# Designing an antibody Fv against a Rieske domain-containing protein

A lone arginine stands out among the acidic, aromatic and aliphatic residues of this site on the target, a Rieske domain-containing protein. The binder is an antibody Fv whose heavy chain (HC) and light chain (LC) are each numbered sequentially. Nothing here is measured: structures and binding outcomes alike are computed predictions.

Target: MSFVKVAALPDHADPVFEVVGEGRPIALCRIDNEWRAIGGVCPHRGGPLGHGALEGEHLLCPWHAWAFHTATGANDFDPTCRVATYDVKVENGEIWIDLA

Starting design: VH: EVQLLESGGGLVQPGGSLRLSCAASGFTFSSYSMSWVRQAPGKGLEWVSSITSDGSYTYYADSVKGRFTISRDNSKNTLYLQMNSLRAEDTAVYYCARLPALAGGSEDNQPVWGQGTTVTVSS VL: QAVLTQPASLSASPGASASLTCTLRSGFDVGDYQIYWYQQKPGSPPQYLLRYESDSLKQQGSGVPSRFSGSKDASANAGILLISGLQSEDEADYYCMIIHNLLYVFGGGTKLTVL

The predicted pose of the binder on its target:
Amino acid sequence: MSFVKVAALPDHADPVFEVVGEGRPIALCRIDNEWRAIGGVCPHRGGPLGHGALEGEHLLCPWHAWAFHTATGANDFDPTCRVATYDVKVENGEIWIDLA
Amino acid sequence: EVQLLESGGGLVQPGGSLRLSCAASGFTFSSYSMSWVRQAPGKGLEWVSSITSDGSYTYYADSVKGRFTISRDNSKNTLYLQMNSLRAEDTAVYYCARLPALAGGSEDNQPVWGQGTTVTVSS
Amino acid sequence: QAVLTQPASLSASPGASASLTCTLRSGFDVGDYQIYWYQQKPGSPPQYLLRYESDSLKQQGSGVPSRFSGSKDASANAGILLISGLQSEDEADYYCMIIHNLLYVFGGGTKLTVL
Repeated sequence: MSFVKVAALPDHADPVFEVVGEGRPIALCRIDNEWRAIGGVCPHRGGPLGHGALEGEHLLCPWHAWAFHTATGANDFDPTCRVATYDVKVENGEIWIDLA
Repeated sequence: EVQLLESGGGLVQPGGSLRLSCAASGFTFSSYSMSWVRQAPGKGLEWVSSITSDGSYTYYADSVKGRFTISRDNSKNTLYLQMNSLRAEDTAVYYCARLPALAGGSEDNQPVWGQGTTVTVSS
Repeated sequence: QAVLTQPASLSASPGASASLTCTLRSGFDVGDYQIYWYQQKPGSPPQYLLRYESDSLKQQGSGVPSRFSGSKDASANAGILLISGLQSEDEADYYCMIIHNLLYVFGGGTKLTVL
């Protein structure tokens, strides 16, 4: 396990935002008070997933609305199109992600 | 059966206000983005506004920004459109719609449209 | 701003094919978008027909006959709805749609006449 600190817990209500972990964009998503982390680069055309919007448990890329399940990283339409998922923990008001 | 039922349309003078409602049933309303789409007499479809599943984000066409407000009440399975400062060009049938937001291939994510409610803005 | 342009009308004979175009404004690449198609008959709301990204990534709407199909013409920067074996019931208005920057963009619609 190689958890790295990526952000303080936000004091805003925005359920999606981008963080950087070891030089990689990561999309952080809040689902029912649970934090999930997926790769921040849409495999479709490179769009910034951390600037997207949530539709239930799916994160939509803001460019062309390709959607990825925040728990599995999978696109339901194209099974070859997926993003990495990362374990998240919250300790002492900080968000940590396991990038391994 | 998935259903969307609009209400609240009618005749209103320019500068007036109306509030449209859309009652949803047959699906988990709180899991879906919802939209309003309008169609002026003899014209095509024009997207008006959308709201995300939990209401965190709202989007508007430039033609209605500052005048219209989309909202939802997930406890009542209801979508709303508050229309203020109405103009003659707002005259249309207004459809409540669940438009596709996911790129996934599930059949239960297919678009759904209501029957429409007519708004007429006329002196 | 992304804009979809459709011809206002098209006529074709029963049994023939109709090719309905949906042209995306210069500066945007049709290859980047899923193209959604809707049919609307007088007095009724629109009904979903299909969506098309590529030949390997497409979806037919529930109950929509296989004679309706989608494609893209990269040289014209356009989505295409092909209706083969035209029937009188196919006479309707047809709209294309894309999702751009989380906004919905409709084409102006094409009235298809079968005569």

Binder residues are marked HC or LC, and unmarked residues belong to the target. Each design is made from the parent sequence, meaning the best so far.

## HC serine 53 to aspartate, LC leucine 102 to isoleucine

HC Ser53 hydrogen-bonds to the Gly56 backbone, and LC Leu102 rests on Leu60 and Pro62. Relative to the parent sequence, these edits make a far poorer predicted binder and are dropped. The complex cannot be modelled reliably, so no contacts explain the loss.

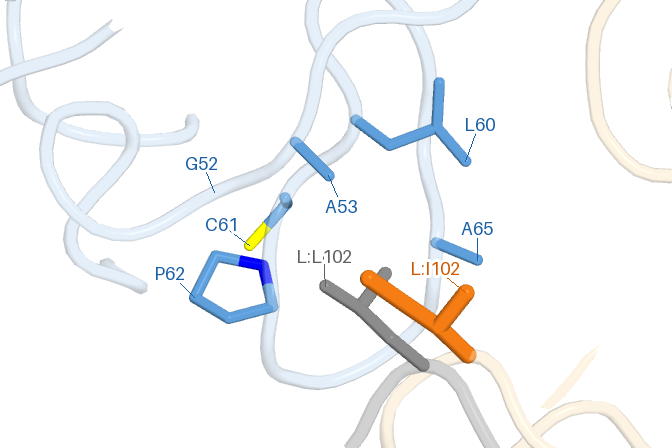
LC leucine 102 to isoleucine, with the old side chain gray, the new one orange, and target residues including Leu60 and Pro62 blue. Only one of the repeated predictions is pictured each time, with dashes for its possible hydrogen bonds; some don't hold up in repeat predictions, and the text doesn't count them.

## HC tyrosine 32 to serine, methionine 34 to isoleucine, aspartate 108 to serine

HC Tyr32 grazes Glu55, while the other two residues make no lasting target contact. The variant is predicted to bind tighter and becomes the parent sequence. Contacts at all three positions are unchanged, leaving the gain unexplained. Loop shape or reduced negative charge might contribute.

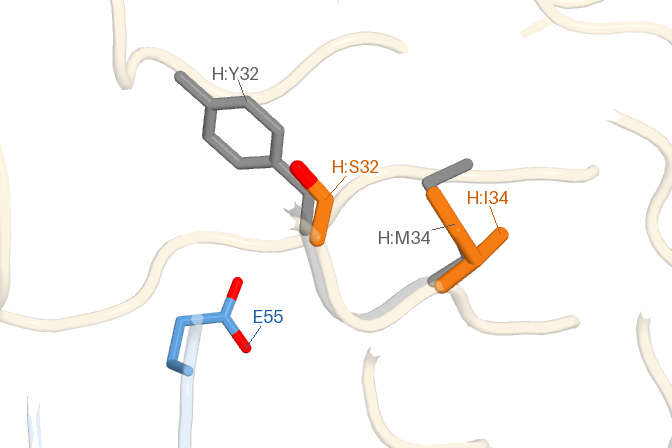
HC tyrosine 32 to serine and methionine 34 to isoleucine, with Glu55.

## HC serine 31 to histidine, LC aspartate 32 to glutamine, LC leucine 57 to isoleucine

HC Ser31 shares a backbone hydrogen bond with Gly56. LC Asp32 forms a salt bridge with Arg45 and touches His64, while LC Leu57 meets Phe77 and Asp78. With these edits in place, modelled binding is worse, and the parent sequence stands.

HC His31 loses the backbone bond, LC Gln32 trades the salt bridge for a hydrogen bond to His64, and LC Ile57 adds contact with Trp66. The polar losses may outweigh the additions.

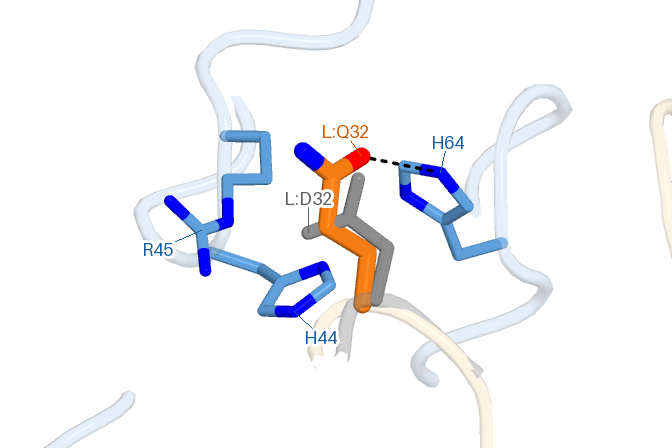
LC aspartate 32 to glutamine, with His44, Arg45 and His64.

## HC serine 56 to isoleucine, HC tyrosine 57 to phenylalanine, LC leucine 102 to isoleucine

Both HC residues lie against Pro15, HC Tyr57 also reaches Asp14 and Ala53, and LC Leu102 spans Leu60 and Pro62. The combination is predicted to be detrimental to binding and is set aside. HC Ile56 keeps Pro15, but HC Phe57 loses Asp14 and LC Ile102 loses Leu60. Either the missing hydroxyl or the altered branching could be responsible.

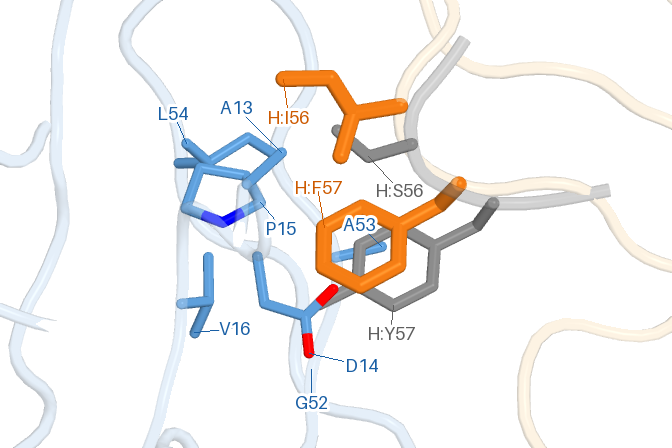
HC serine 56 to isoleucine and tyrosine 57 to phenylalanine, with Asp14, Pro15 and Ala53.

## HC serine 33 to asparagine, LC tyrosine 33 to methionine

HC Ser33 hydrogen-bonds to Glu55 through both backbone and side chain, and LC Tyr33 leans on His64. Relative to the parent sequence, the pair makes a far better predicted binder and is carried forward.

HC Asn33 keeps the backbone bond and nestles against Glu55, while LC Met33 stays on His64. Elsewhere, the HC Ala101 backbone now bonds to Glu55, and HC Leu102 meets Glu55 and His58. A closer fit around Glu55 may explain the gain, though neither edit can be credited alone.

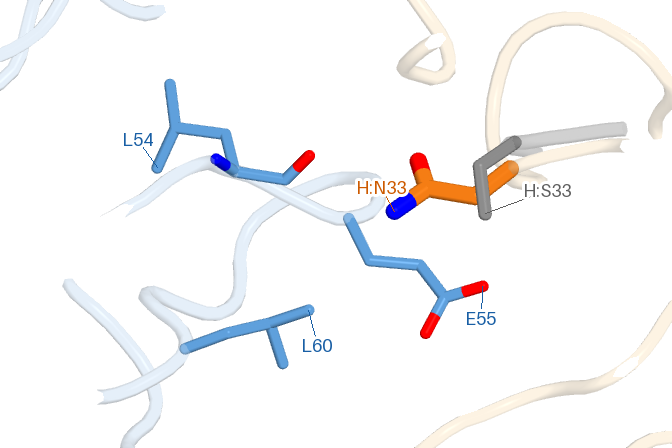
HC serine 33 to asparagine, with Leu54, Glu55 and Leu60.

## HC serine 53 to tryptophan, LC histidine 100 to methionine

HC Ser53 bonds to the Gly56 backbone, and LC His100 brushes Pro62, Trp63 and His64. The variant is predicted to bind far more weakly and is discarded.

HC Trp53 bonds to the Leu54 backbone instead and lies over Leu54 and Glu55, while LC Met100 remains peripheral. HC Gly104 loses its backbone bond to Asp76, and LC Leu102 leaves Leu60. The bulky indole may displace the binder.

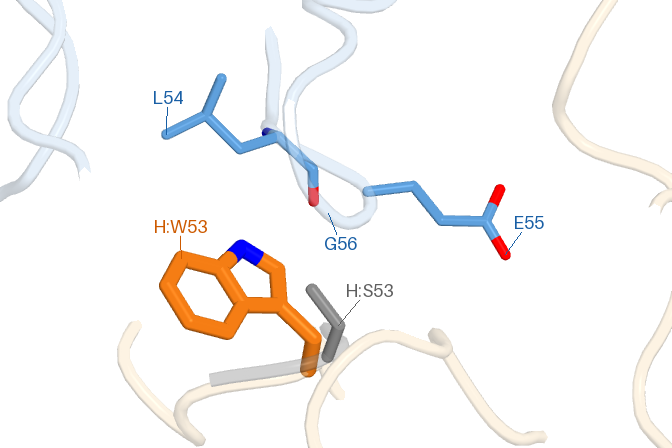
HC serine 53 to tryptophan, with Leu54, Glu55 and Gly56.

## LC histidine 100 to serine

LC His100 only skims Pro62, Trp63 and His64. With serine in place, expected binding is about the same, and the parent sequence stays. LC Ser100 still grazes Pro62 and Trp63, though LC Leu102 loses Leu60. This tolerance points tentatively to tryptophan as the previous design's problem.

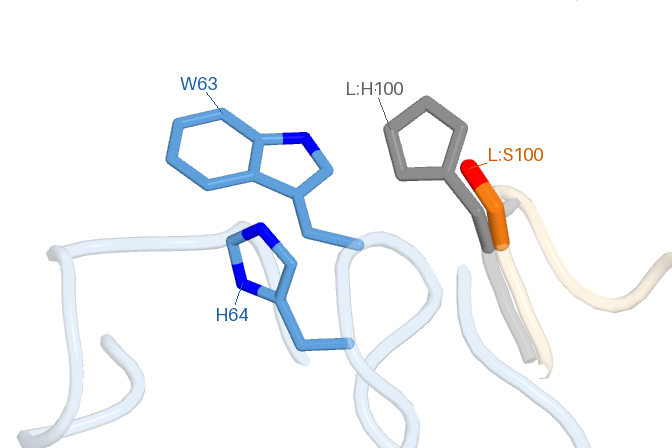
LC histidine 100 to serine, with Trp63 and His64.

## LC aspartate 32 to serine

LC Asp32 pairs its charge with Arg45 and touches His64. The edit is predicted to be highly detrimental to binding and is dropped. LC Ser32 still touches Arg45, but the salt bridge and His64 contact vanish, as do some HC contacts with Val16 and Glu55. The charge pair probably anchors the wider interface, consistent with the earlier glutamine design.

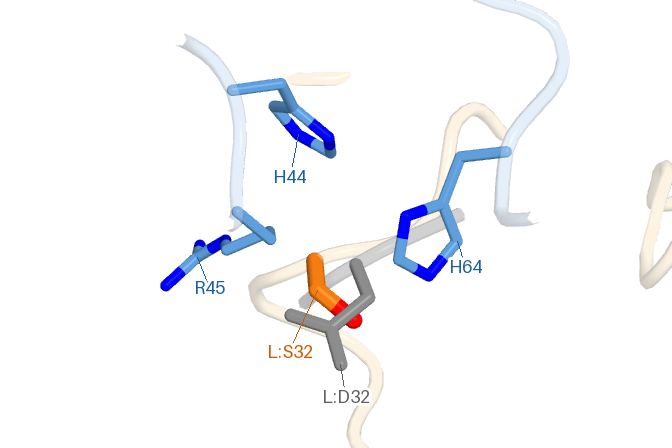
LC aspartate 32 to serine, with His44, Arg45 and His64.

## HC asparagine 33 to alanine, HC leucine 102 to phenylalanine, LC methionine 33 to leucine

HC Asn33 holds Glu55, LC Met33 meets His64, and HC Leu102 touches Glu55, His58, Ala67 and Asp76. These edits make a far poorer predicted binder than the parent sequence, which is retained.

HC Ala33 and LC Leu33 scarcely reach their partners, and HC Phe102 contacts Leu60 instead. HC Ser31 loses its bond to Gly56 while HC Ser53 gains bonds to Glu55, suggesting a shifted pose that cannot be traced to one edit.

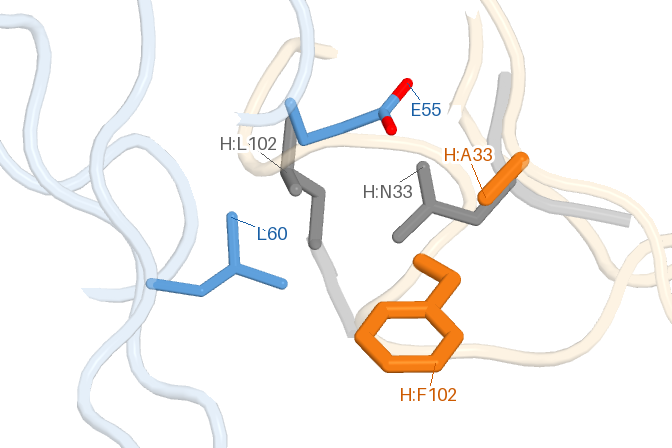
HC leucine 102 to phenylalanine and asparagine 33 to alanine, with Glu55 and Leu60, the old binder overlaid on the new pose.

## HC leucine 102 to arginine

HC Leu102 sits among Glu55, His58, Ala67 and Asp76. The variant is predicted to bind more weakly and is not kept. HC Arg102 forms a salt bridge with Asp76 and touches His58, Leu60 and Ala67, but HC Ser31 and HC Tyr57 lose their bonds to Gly56 and Val16. Accommodating the long side chain may cost more than the bridge returns.

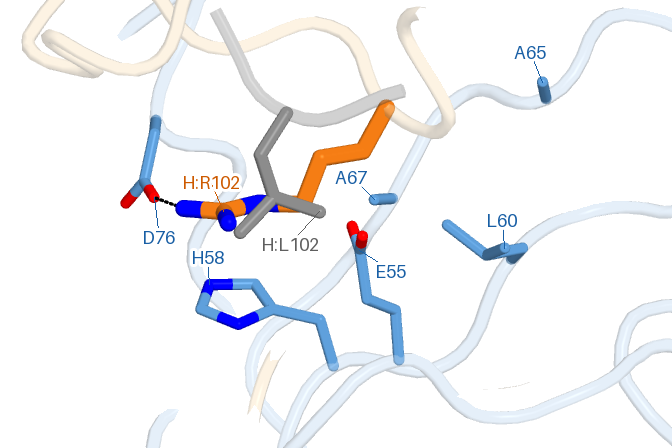
HC leucine 102 to arginine, with His58, Leu60, Ala67 and Asp76.

## HC leucine 102 to histidine

The same leucine, touching Glu55, His58, Ala67 and Asp76, becomes histidine. With this edit in place, modelled binding is about equal, so leucine stays. HC His102 keeps only Ala67, suggesting that leucine's other contacts matter less than leaving the surrounding interface undisturbed.

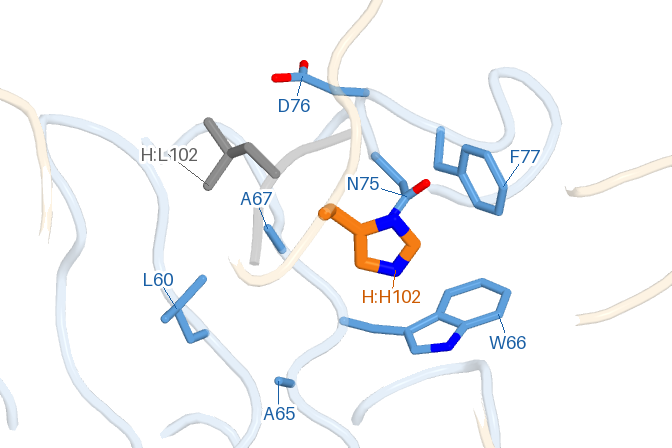
HC leucine 102 to histidine, with Leu60, Ala67 and Asp76.

## HC proline 100 to arginine

HC Pro100 makes only glancing contact with Glu55. The edit is predicted to be beneficial for binding and joins the parent sequence.

HC Arg100 forms salt bridges with Glu55 and Asp76 and lies along Leu60. HC Ala103 gains Asp76 and LC Gln34 gains Phe77, although HC Ala101 and HC Leu102 give up some contacts. This position seems to place a positive charge well between the two carboxylates.

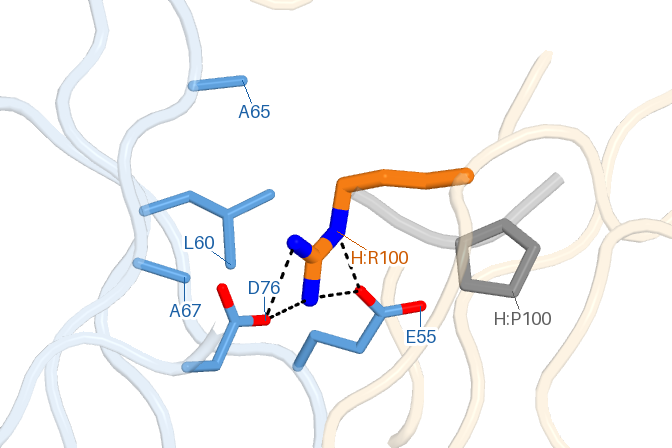
HC proline 100 to arginine, with Glu55, Leu60 and Asp76.

## HC serine 32 to tyrosine, asparagine 33 to serine

Both edits restore starting residues. HC Ser32 brushes Glu55, while HC Asn33 rests on it and bonds to it through the backbone. The variant is predicted to bind more weakly and is dropped. Both restored residues merely graze Glu55, a loosening that a new bond from HC Arg100 to the Ala65 backbone apparently cannot offset.

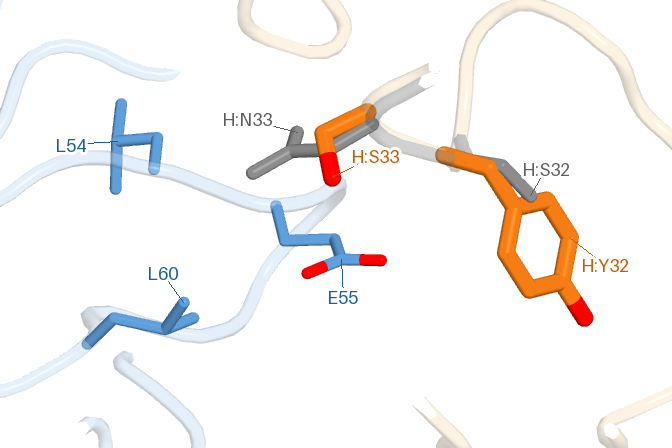
HC serine 32 to tyrosine and asparagine 33 to serine, with Leu54, Glu55 and Leu60.

## HC serine 56 to leucine

HC Ser56 lies against Pro15. Leucine makes a roughly equivalent predicted binder, leaving the parent sequence unchanged. HC Leu56 also touches only Pro15, so the added hydrophobic surface seems to find no new partner.

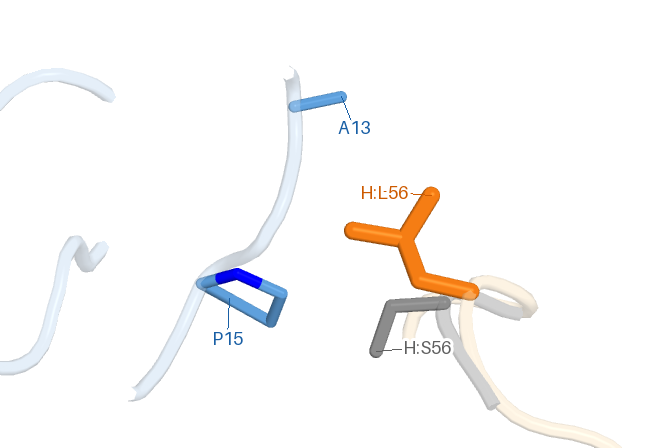
HC serine 56 to leucine, with Ala13 and Pro15.

## HC serine 31 to threonine, asparagine 33 to proline

The backbones of HC Ser31 and HC Asn33 bond to Gly56 and Glu55, respectively. With these edits in place, computed binding is worse, and neither is kept. Each new residue touches the same partner without the hydrogen bond. Proline has no amide hydrogen to donate, which likely contributes, but threonine may share the cost.

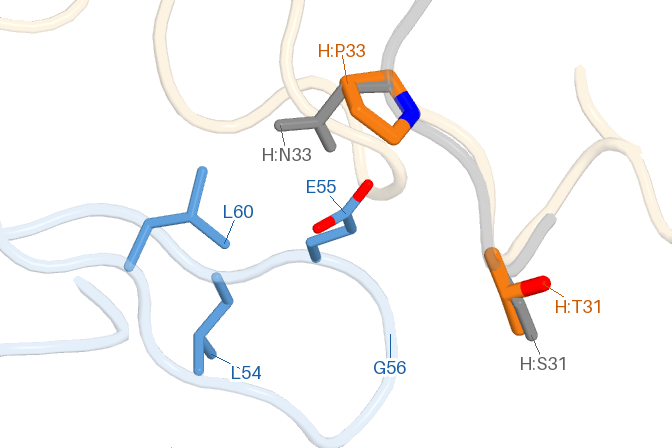
HC serine 31 to threonine and asparagine 33 to proline, with Glu55 and Gly56.

## The resulting design

The best design carries HC tyrosine 32 to serine, serine 33 to asparagine, methionine 34 to isoleucine, proline 100 to arginine and aspartate 108 to serine, plus LC tyrosine 33 to methionine. It is predicted to bind far better than the start, with a confidently modelled interface.

Final design: VH: EVQLLESGGGLVQPGGSLRLSCAASGFTFSSSNISWVRQAPGKGLEWVSSITSDGSYTYYADSVKGRFTISRDNSKNTLYLQMNSLRAEDTAVYYCARLRALAGGSESNQPVWGQGTTVTVSS VL: QAVLTQPASLSASPGASASLTCTLRSGFDVGDMQIYWYQQKPGSPPQYLLRYESDSLKQQGSGVPSRFSGSKDASANAGILLISGLQSEDEADYYCMIIHNLLYVFGGGTKLTVL

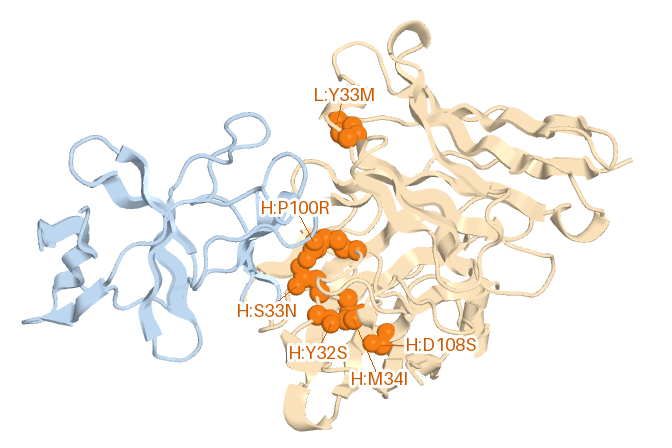
The whole final complex, with the target pale blue, the binder pale orange and changed side chains as orange spheres.

## What this target wants

The predictions favor well-placed complementary charges: aspartate at LC 32 for Arg45, and arginine at HC 100 for Glu55 and Asp76. They also favor asparagine at HC 33 against Glu55 together with methionine at LC 33 against His64, a pairing whose gain cannot be divided between them.

On evidence from combined edits, they favor small serines at HC 31 and HC 53 that bond to Gly56, tyrosine at HC 57 beside Asp14, and leucine at LC 102 over Pro62. HC 56 and LC 100 appear tolerant. The predictions argue against neutralizing LC 32 or placing arginine at HC 102 and, less certainly, against large aromatics at HC 53 or HC 102 and edits that break the backbone hydrogen bonds of HC 31 and HC 33.